Side-chain swaps in a nanobody against a Bacteroidales nucleotidyltransferase domain

The target, a nucleotidyltransferase domain from Bacteroidales: MNRKELVKRLKYMIKSVAPNSQTILYGSEARGEAKQNSDIDILILVDKDTVSPMEEDVITAPIYDLEIETGTIISPIVMTRKAWEAAKRKTVFYYNVMKDGVLL

The starting nanobody (VHH): DVQLVESGGGLVQAGGSLRLSCAASGFTGRTIIAYWGRQAPGKGREWVSGITERGGYTAYASSVKGRFTISRDNAKNTLYLQMNNLKPEDTALYYCARKTRDFFEATVYWGQGTQVTVSS

Co-folded model of the target and the binder:
Amino acid sequence: MNRKELVKRLKYMIKSVAPNSQTILYGSEARGEAKQNSDIDILILVDKDTVSPMEEDVITAPIYDLEIETGTIISPIVMTRKAWEAAKRKTVFYYNVMKDGVLL
Amino acid sequence: DVQLVESGGGLVQAGGSLRLSCAASGFTGRTIIAYWGRQAPGKGREWVSGITERGGYTAYASSVKGRFTISRDNAKNTLYLQMNNLKPEDTALYYCARKTRDFFEATVYWGQGTQVTVSS
Repeated sequence: MNRKELVKRLKYMIKSVAPNSQTILYGSEARGEAKQNSDIDILILVDKDTVSPMEEDVITAPIYDLEIETGTIISPIVMTRKAWEAAKRKTVFYYNVMKDGVLL
Repeated sequence: DVQLVESGGGLVQAGGSLRLSCAASGFTGRTIIAYWGRQAPGKGREWVSGITERGGYTAYASSVKGRFTISRDNAKNTLYLQMNNLKPEDTALYYCARKTRDFFEATVYWGQGTQVTVSS
């Protein structure tokens, strides 16, 4: 499975387990600068006030299964939309994602 | 201090077996995935096998499937790779790696590697 197919697979899998989420691809993959051993960086925004560790695991478990099936490192971050909106005033991470991020 | 220390490498004849160990220490984040990779002379790093913490799901590169078995002992914080029916093309430096999560960040840590040499 090539990296473009993997990103497409991630998009649909995340929509299946978290249909009301928004997924943003960022980092080198989003910039078109990824090397074969680069991570695939994704931010998953969920419409909840909080996300428990168990709720996060429901979303990320199939992602990690896919990571080991393909041998490609995938780095998911799950956040609430509320926490993400709060970050837009305060963090370098927010600016970096918005600079290069691609909505999937 | 985060450490991953591989052991169990060595010289073995084709058709033989080895068991690699990877002892982990100093980790504060939750372990998500543990891996084995290898690098043969003149080649890039090849992913060999992985195991997820949740559910114990395992996967293998096609070149080793049916011959290698990944496992772990969480009480000893140790990852294993049982390698059977070894072939000369399995000769490589074998690395373990661990993906951990601390708050919102996942980090991949790599060991230094242990040499496996398979003679014909």

The target site has a helical face where acidic E56, D57, D65, E67 and E69 lie among A61, P62, Y64 and I68. It also includes loop residue I73, a strand from I74 to M79, and helical F93. Numbering runs sequentially along each chain and follows no antibody scheme. All structures and binding effects here are computed predictions, not experimental measurements.

Each design is made from, and compared with, the template: the best sequence so far, initially the starting nanobody. Swaps are always in the binder.

1. Problem: I32 in CDR1 rests against target Y64. What does I32T do? Solution: The design is expected to be a weaker binder, so the template stays. No reliable pose emerges to show the new contacts. Threonine is smaller and more polar than isoleucine, and may cover the aromatic ring less well.

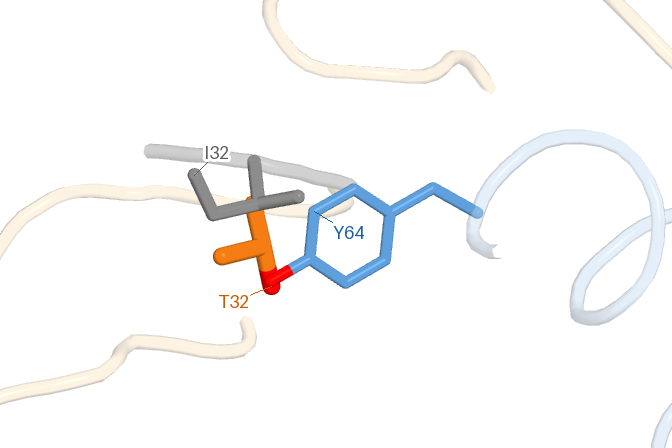
I32T beside target Y64, with the old side chain in gray, the new one in orange and the target in blue. The close-ups each come from a single predicted structure, whose polar contacts are dashed; the description keeps to bonds found in a majority of the models.

2. Problem: Y35 in CDR1 hydrogen-bonds to target E67 and lies against E67 and I68. How does Y35N fare? Solution: This swap is expected to reduce affinity and is dropped. The modelled complex is too uncertain to read, but asparagine plausibly lacks the reach and broad surface of tyrosine.

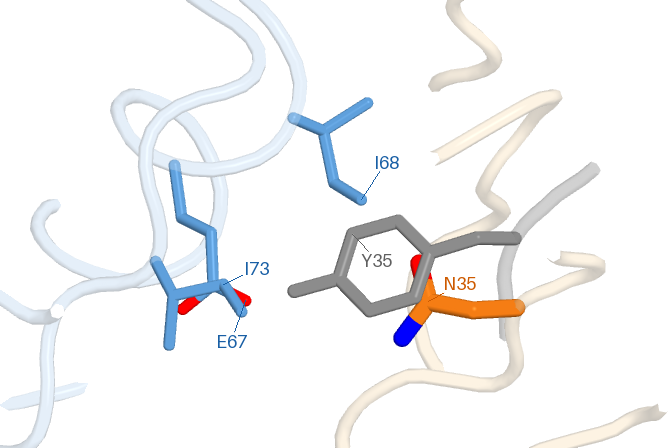
Y35N with target E67, I68 and I73.

3. Problem: K99 in CDR3 touches target Y64, forms a salt bridge with E67 and hydrogen-bonds to the I74 backbone. What follows from K99W? Solution: A weaker binder is expected, and lysine stays. The design cannot be placed with confidence. Tryptophan has no positive charge to pair with target E67, which may explain the loss, though its bulk could also matter.

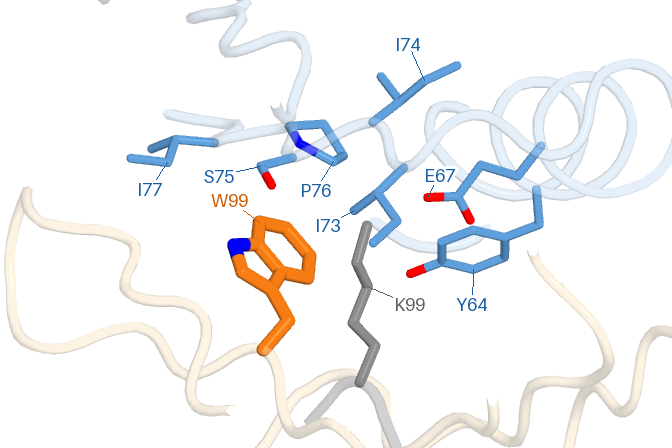
K99W with target Y64, E67 and I73 through I77.

4. Problem: A106 in CDR3 makes no consistent contact with the target. What is the effect of A106F? Solution: It is expected to enhance affinity greatly, and this design becomes the template. The ring lies against target Y64, S75, P76 and I77. Elsewhere, binder K99 gains packing against target E67, while framework W47 leaves target G71. Phenylalanine probably fills a space between helix and strand, burying surface that alanine cannot reach.

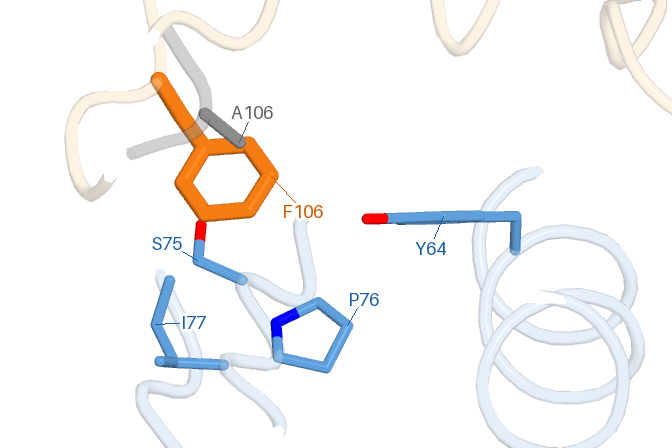
A106F with target Y64, S75, P76 and I77.

5. Problem: Binder K99 engages target E67 and the I74 backbone, while binder F106 covers target Y64 and S75 through I77. What happens with K99R and F106Y together? Solution: The design is expected to be a stronger binder, and both swaps enter the template. R99 keeps lysine's contacts and adds a hydrogen bond to target S75. Y106 gives up packing against target I77 but hydrogen-bonds to Y64 and the P76 backbone. Both preserve the old side chain's character while offering more hydrogen bonding, and this comparison cannot divide the credit.

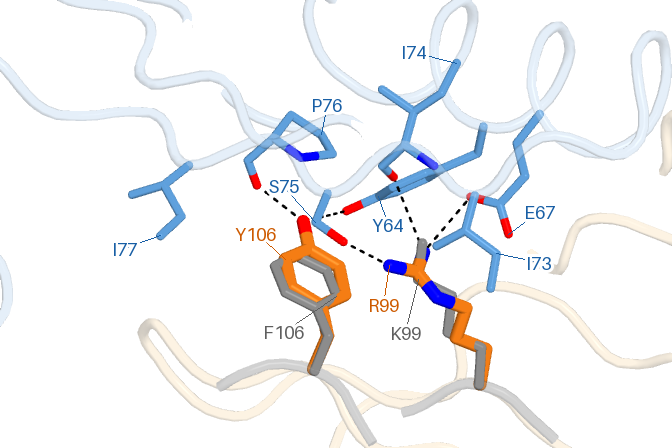
K99R and F106Y with target Y64, E67 and I73 through I77.

6. Problem: G55 in CDR2 has no lasting target contact. How does G55R compare? Solution: The swap is expected to enhance affinity and is carried forward. Arginine lies along target A61 and P62 and forms a salt bridge with D65. Its long stem and charged tip seem to suit a helix where nonpolar surface adjoins an acid.

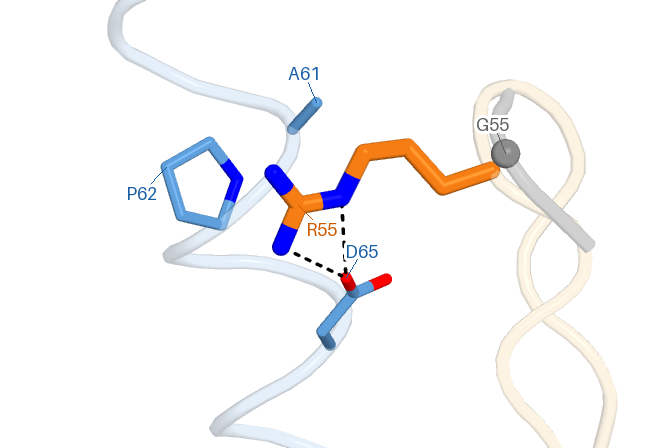
G55R with target A61, P62 and D65.

7. Problem: Y57 in CDR2 sits on target D65, I68 and E69, and binder Y106 contacts target Y64, S75 and P76. What comes of combining Y57A and Y106N? Solution: A far weaker binder is expected, so neither is kept. A57 reaches only target D65, N106 just grazes S75, and binder F104 loses target F93. Removing the rings probably costs packing and hydrogen bonds, but either swap could account for most of the loss.

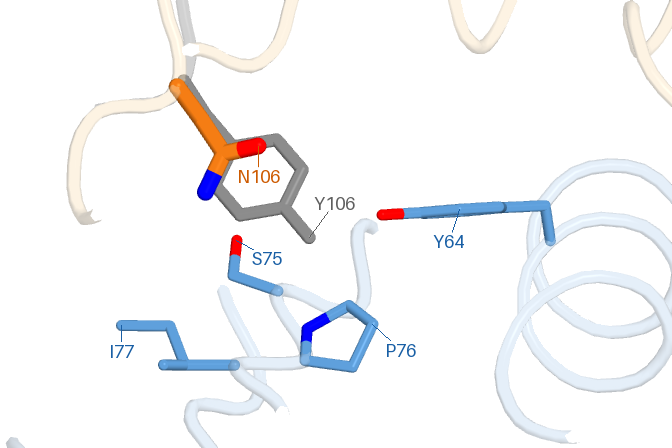
Y106N with target Y64, S75, P76 and I77.

8. Problem: T52 in CDR2 nestles against target Y64, D65 and I68 and hydrogen-bonds to D65. What does T52L do? Solution: It is expected to reduce affinity sharply, and threonine stays. Leucine touches the same residues without the hydrogen bond. Binder I33 loses target Y64, and binder R54 and R55 lose A61, although binder Y57 gains a hydrogen bond to target E69 and binder R99 meets I73. The larger, nonpolar side chain may both deprive D65 of a partner and displace neighbouring loops.

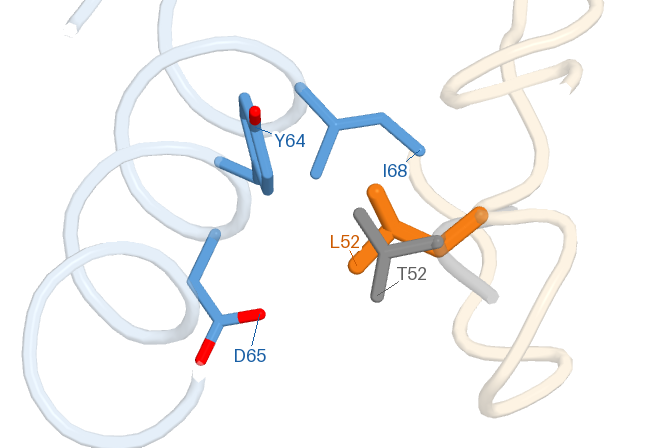
T52L with target Y64, D65 and I68.

9. Problem: R101 in CDR3 forms a salt bridge with target E56. How does R101Q fare? Solution: Predicted affinity is about the same, and the template stands. Glutamine only brushes target E56, Y64, P76 and I77. The salt bridge apparently adds little, perhaps because water competes for both charges.

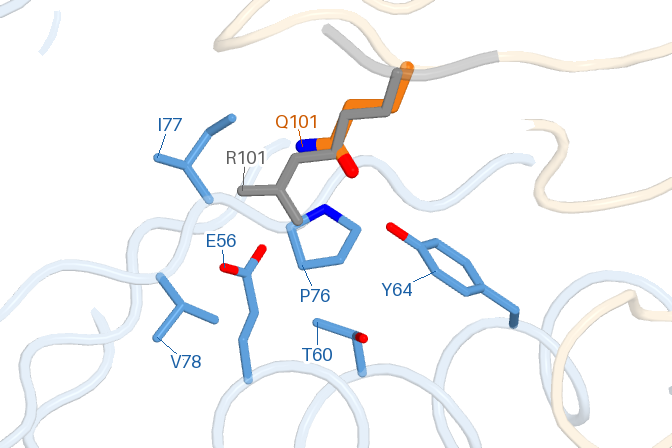
R101Q with target E56, T60, Y64 and P76 through V78.

10. Problem: Binder R55 lies along target A61 and P62 and pairs with D65. What follows from R55K? Solution: The design is expected to be a much weaker binder and is set aside. Lysine finds no stable contact. Binder T52 loses its hydrogen bond to target D65, and binder R54 and F104 lose A61 and F93, respectively, while binder W47 and R99 pick up target I68 and I73. Charge alone seems insufficient here: arginine's flat, branched tip may hold D65 in a way that steadies the loop.

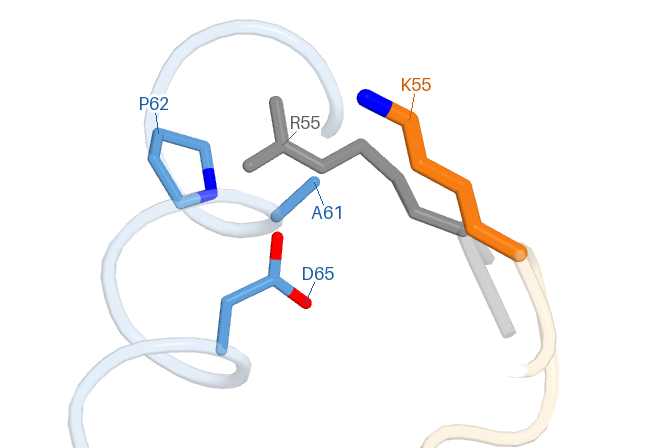
R55K with target A61, P62 and D65.

11. Problem: R30 in CDR1 forms a salt bridge with target D57, and A59 in CDR2 touches target I68. What happens with R30G plus A59K? Solution: Little change in affinity is expected, and the pair is not adopted. G30 has no regular contact, while K59 lies against target E69 and hydrogen-bonds to its backbone. Binder F104 loses target F93. Both swaps may be neutral, or a gain may cancel a loss.

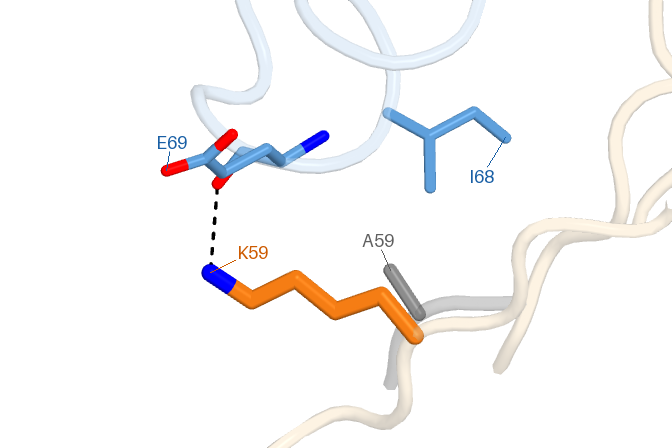
A59K with target I68 and E69.

12. Problem: R54 in CDR2 touches target D57 and A61, forming a salt bridge with D57. F104 in CDR3 covers target I77, M79 and F93. How do R54N and F104L fare together? Solution: A comparable binder is expected, leaving the template unchanged. N54 retains only target A61, and L104 keeps I77 and F93. Leucine plausibly supplies enough nonpolar surface for this patch, though it is not tested alone.

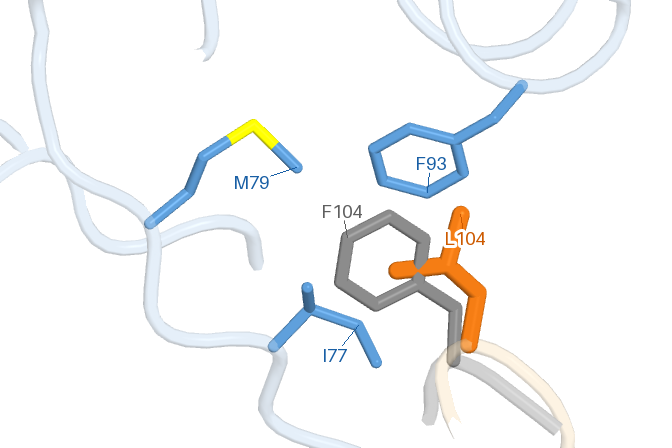
F104L with target I77, M79 and F93.

13. Problem: Binder Y57 rests on target D65, I68 and E69. What is the effect of Y57K? Solution: Affinity is expected to hold roughly level, and tyrosine stays. Lysine contacts the same residues, so its long chain may stand in for the ring, with a charge compatible with the nearby acids. An aromatic side chain appears optional here.

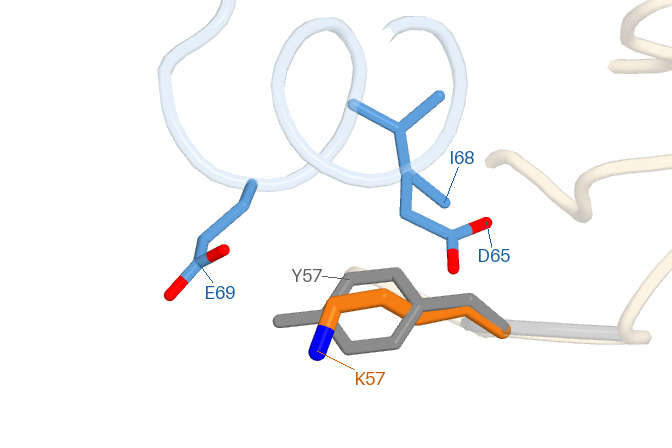
Y57K with target D65, I68 and E69.

14. Problem: Binder Y106 lies against target Y64, S75 and P76, hydrogen-bonding to Y64 and the P76 backbone. What does Y106S do? Solution: This swap is expected to reduce affinity greatly and is dropped. Serine makes no sustained contact. Binder R101 takes over the hydrogen bonds, but binder R99 loses packing against target E67, and binder F104 leaves M79 and F93. Since replacement hydrogen bonds do not rescue the design, the ring's packing is probably what matters most.

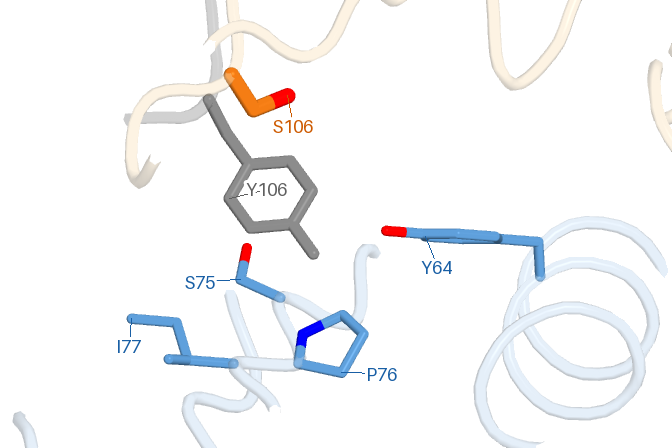
Y106S with target Y64, S75, P76 and I77.

15. Problem: Binder A59 touches target I68. How does A59W compare? Solution: The design is expected to be a far weaker binder, so alanine remains. Tryptophan contacts target I68 and E69, and binder F104 loses target F93. These contacts do not explain the result, as F93 is also lost in design 11 with little effect. The rigid ring may be harder to accommodate than alanine or flexible lysine.

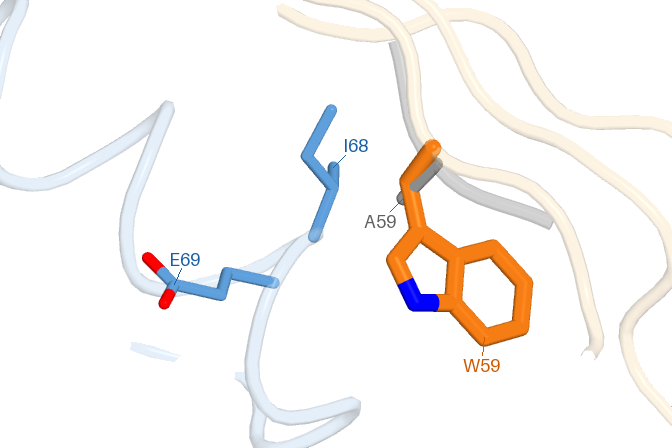
A59W with target I68 and E69.

16. Problem: Binder R99 packs and pairs with target E67 and hydrogen-bonds to S75 and the I74 backbone. What follows from R99K? Solution: Reduced affinity is expected, and arginine stays. Lysine preserves everything but the bond to target S75, which is the likely difference. This supports a contribution from K99R in design 5, while that of F106Y remains unresolved.

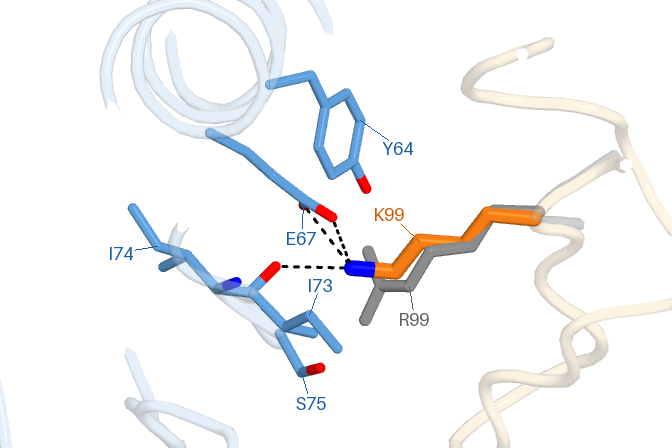
R99K with target Y64, E67, I73, I74 and S75.

17. Problem: Binder R54 contacts target A61 and forms a salt bridge with D57. What does R54N do alone? Solution: It is expected to leave affinity essentially unchanged, and the template stands. Asparagine keeps target A61 and gives up D57, suggesting that this salt bridge is dispensable, in line with design 12.

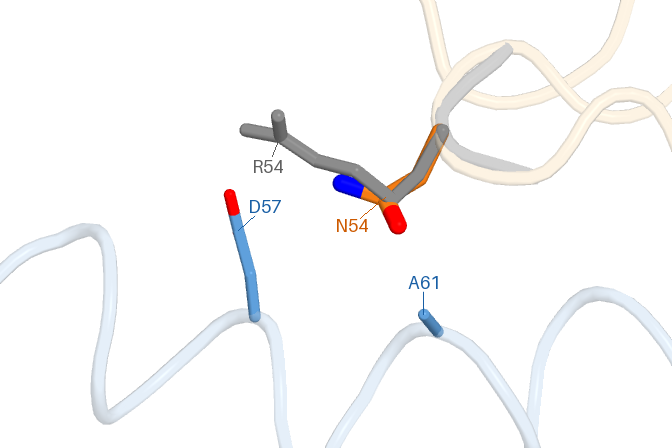
R54N with target D57 and A61.

The best overall is design 6, which carries G55R, K99R and A106Y relative to the start. It is expected to be a far stronger binder than the starting nanobody, and its interface is modelled with confidence.

Its sequence: DVQLVESGGGLVQAGGSLRLSCAASGFTGRTIIAYWGRQAPGKGREWVSGITERRGYTAYASSVKGRFTISRDNAKNTLYLQMNNLKPEDTALYYCARRTRDFFEYTVYWGQGTQVTVSS

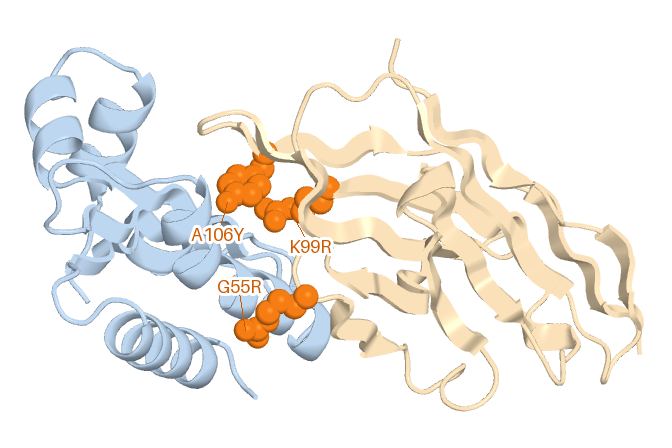
The final complex, with the target in pale blue, the binder in pale orange and the side chains that differ from the start as orange spheres.

Against this target, the predictions favor an aromatic ring at binder position 106, spanning target Y64 and the strand around P76. They favor arginine over lysine both at 99, facing target E67, I74 and S75, and at 55, facing target A61, P62 and D65. At 52 they prefer small, hydrogen-bonding threonine to leucine. Binder I32 and Y35 also fare better than the smaller polar replacements tried, though the structural reasons are less certain.

There appears to be more freedom elsewhere. Binder position 57 accepts lysine, 104 seems to accept leucine, and the salt bridges from 54 and 101 can each go at little predicted cost, so the target's acids are not equally valuable partners. The predictions argue against a small side chain at 106, tryptophan at 59 or 99, and assuming that a swap is harmless because it preserves charge.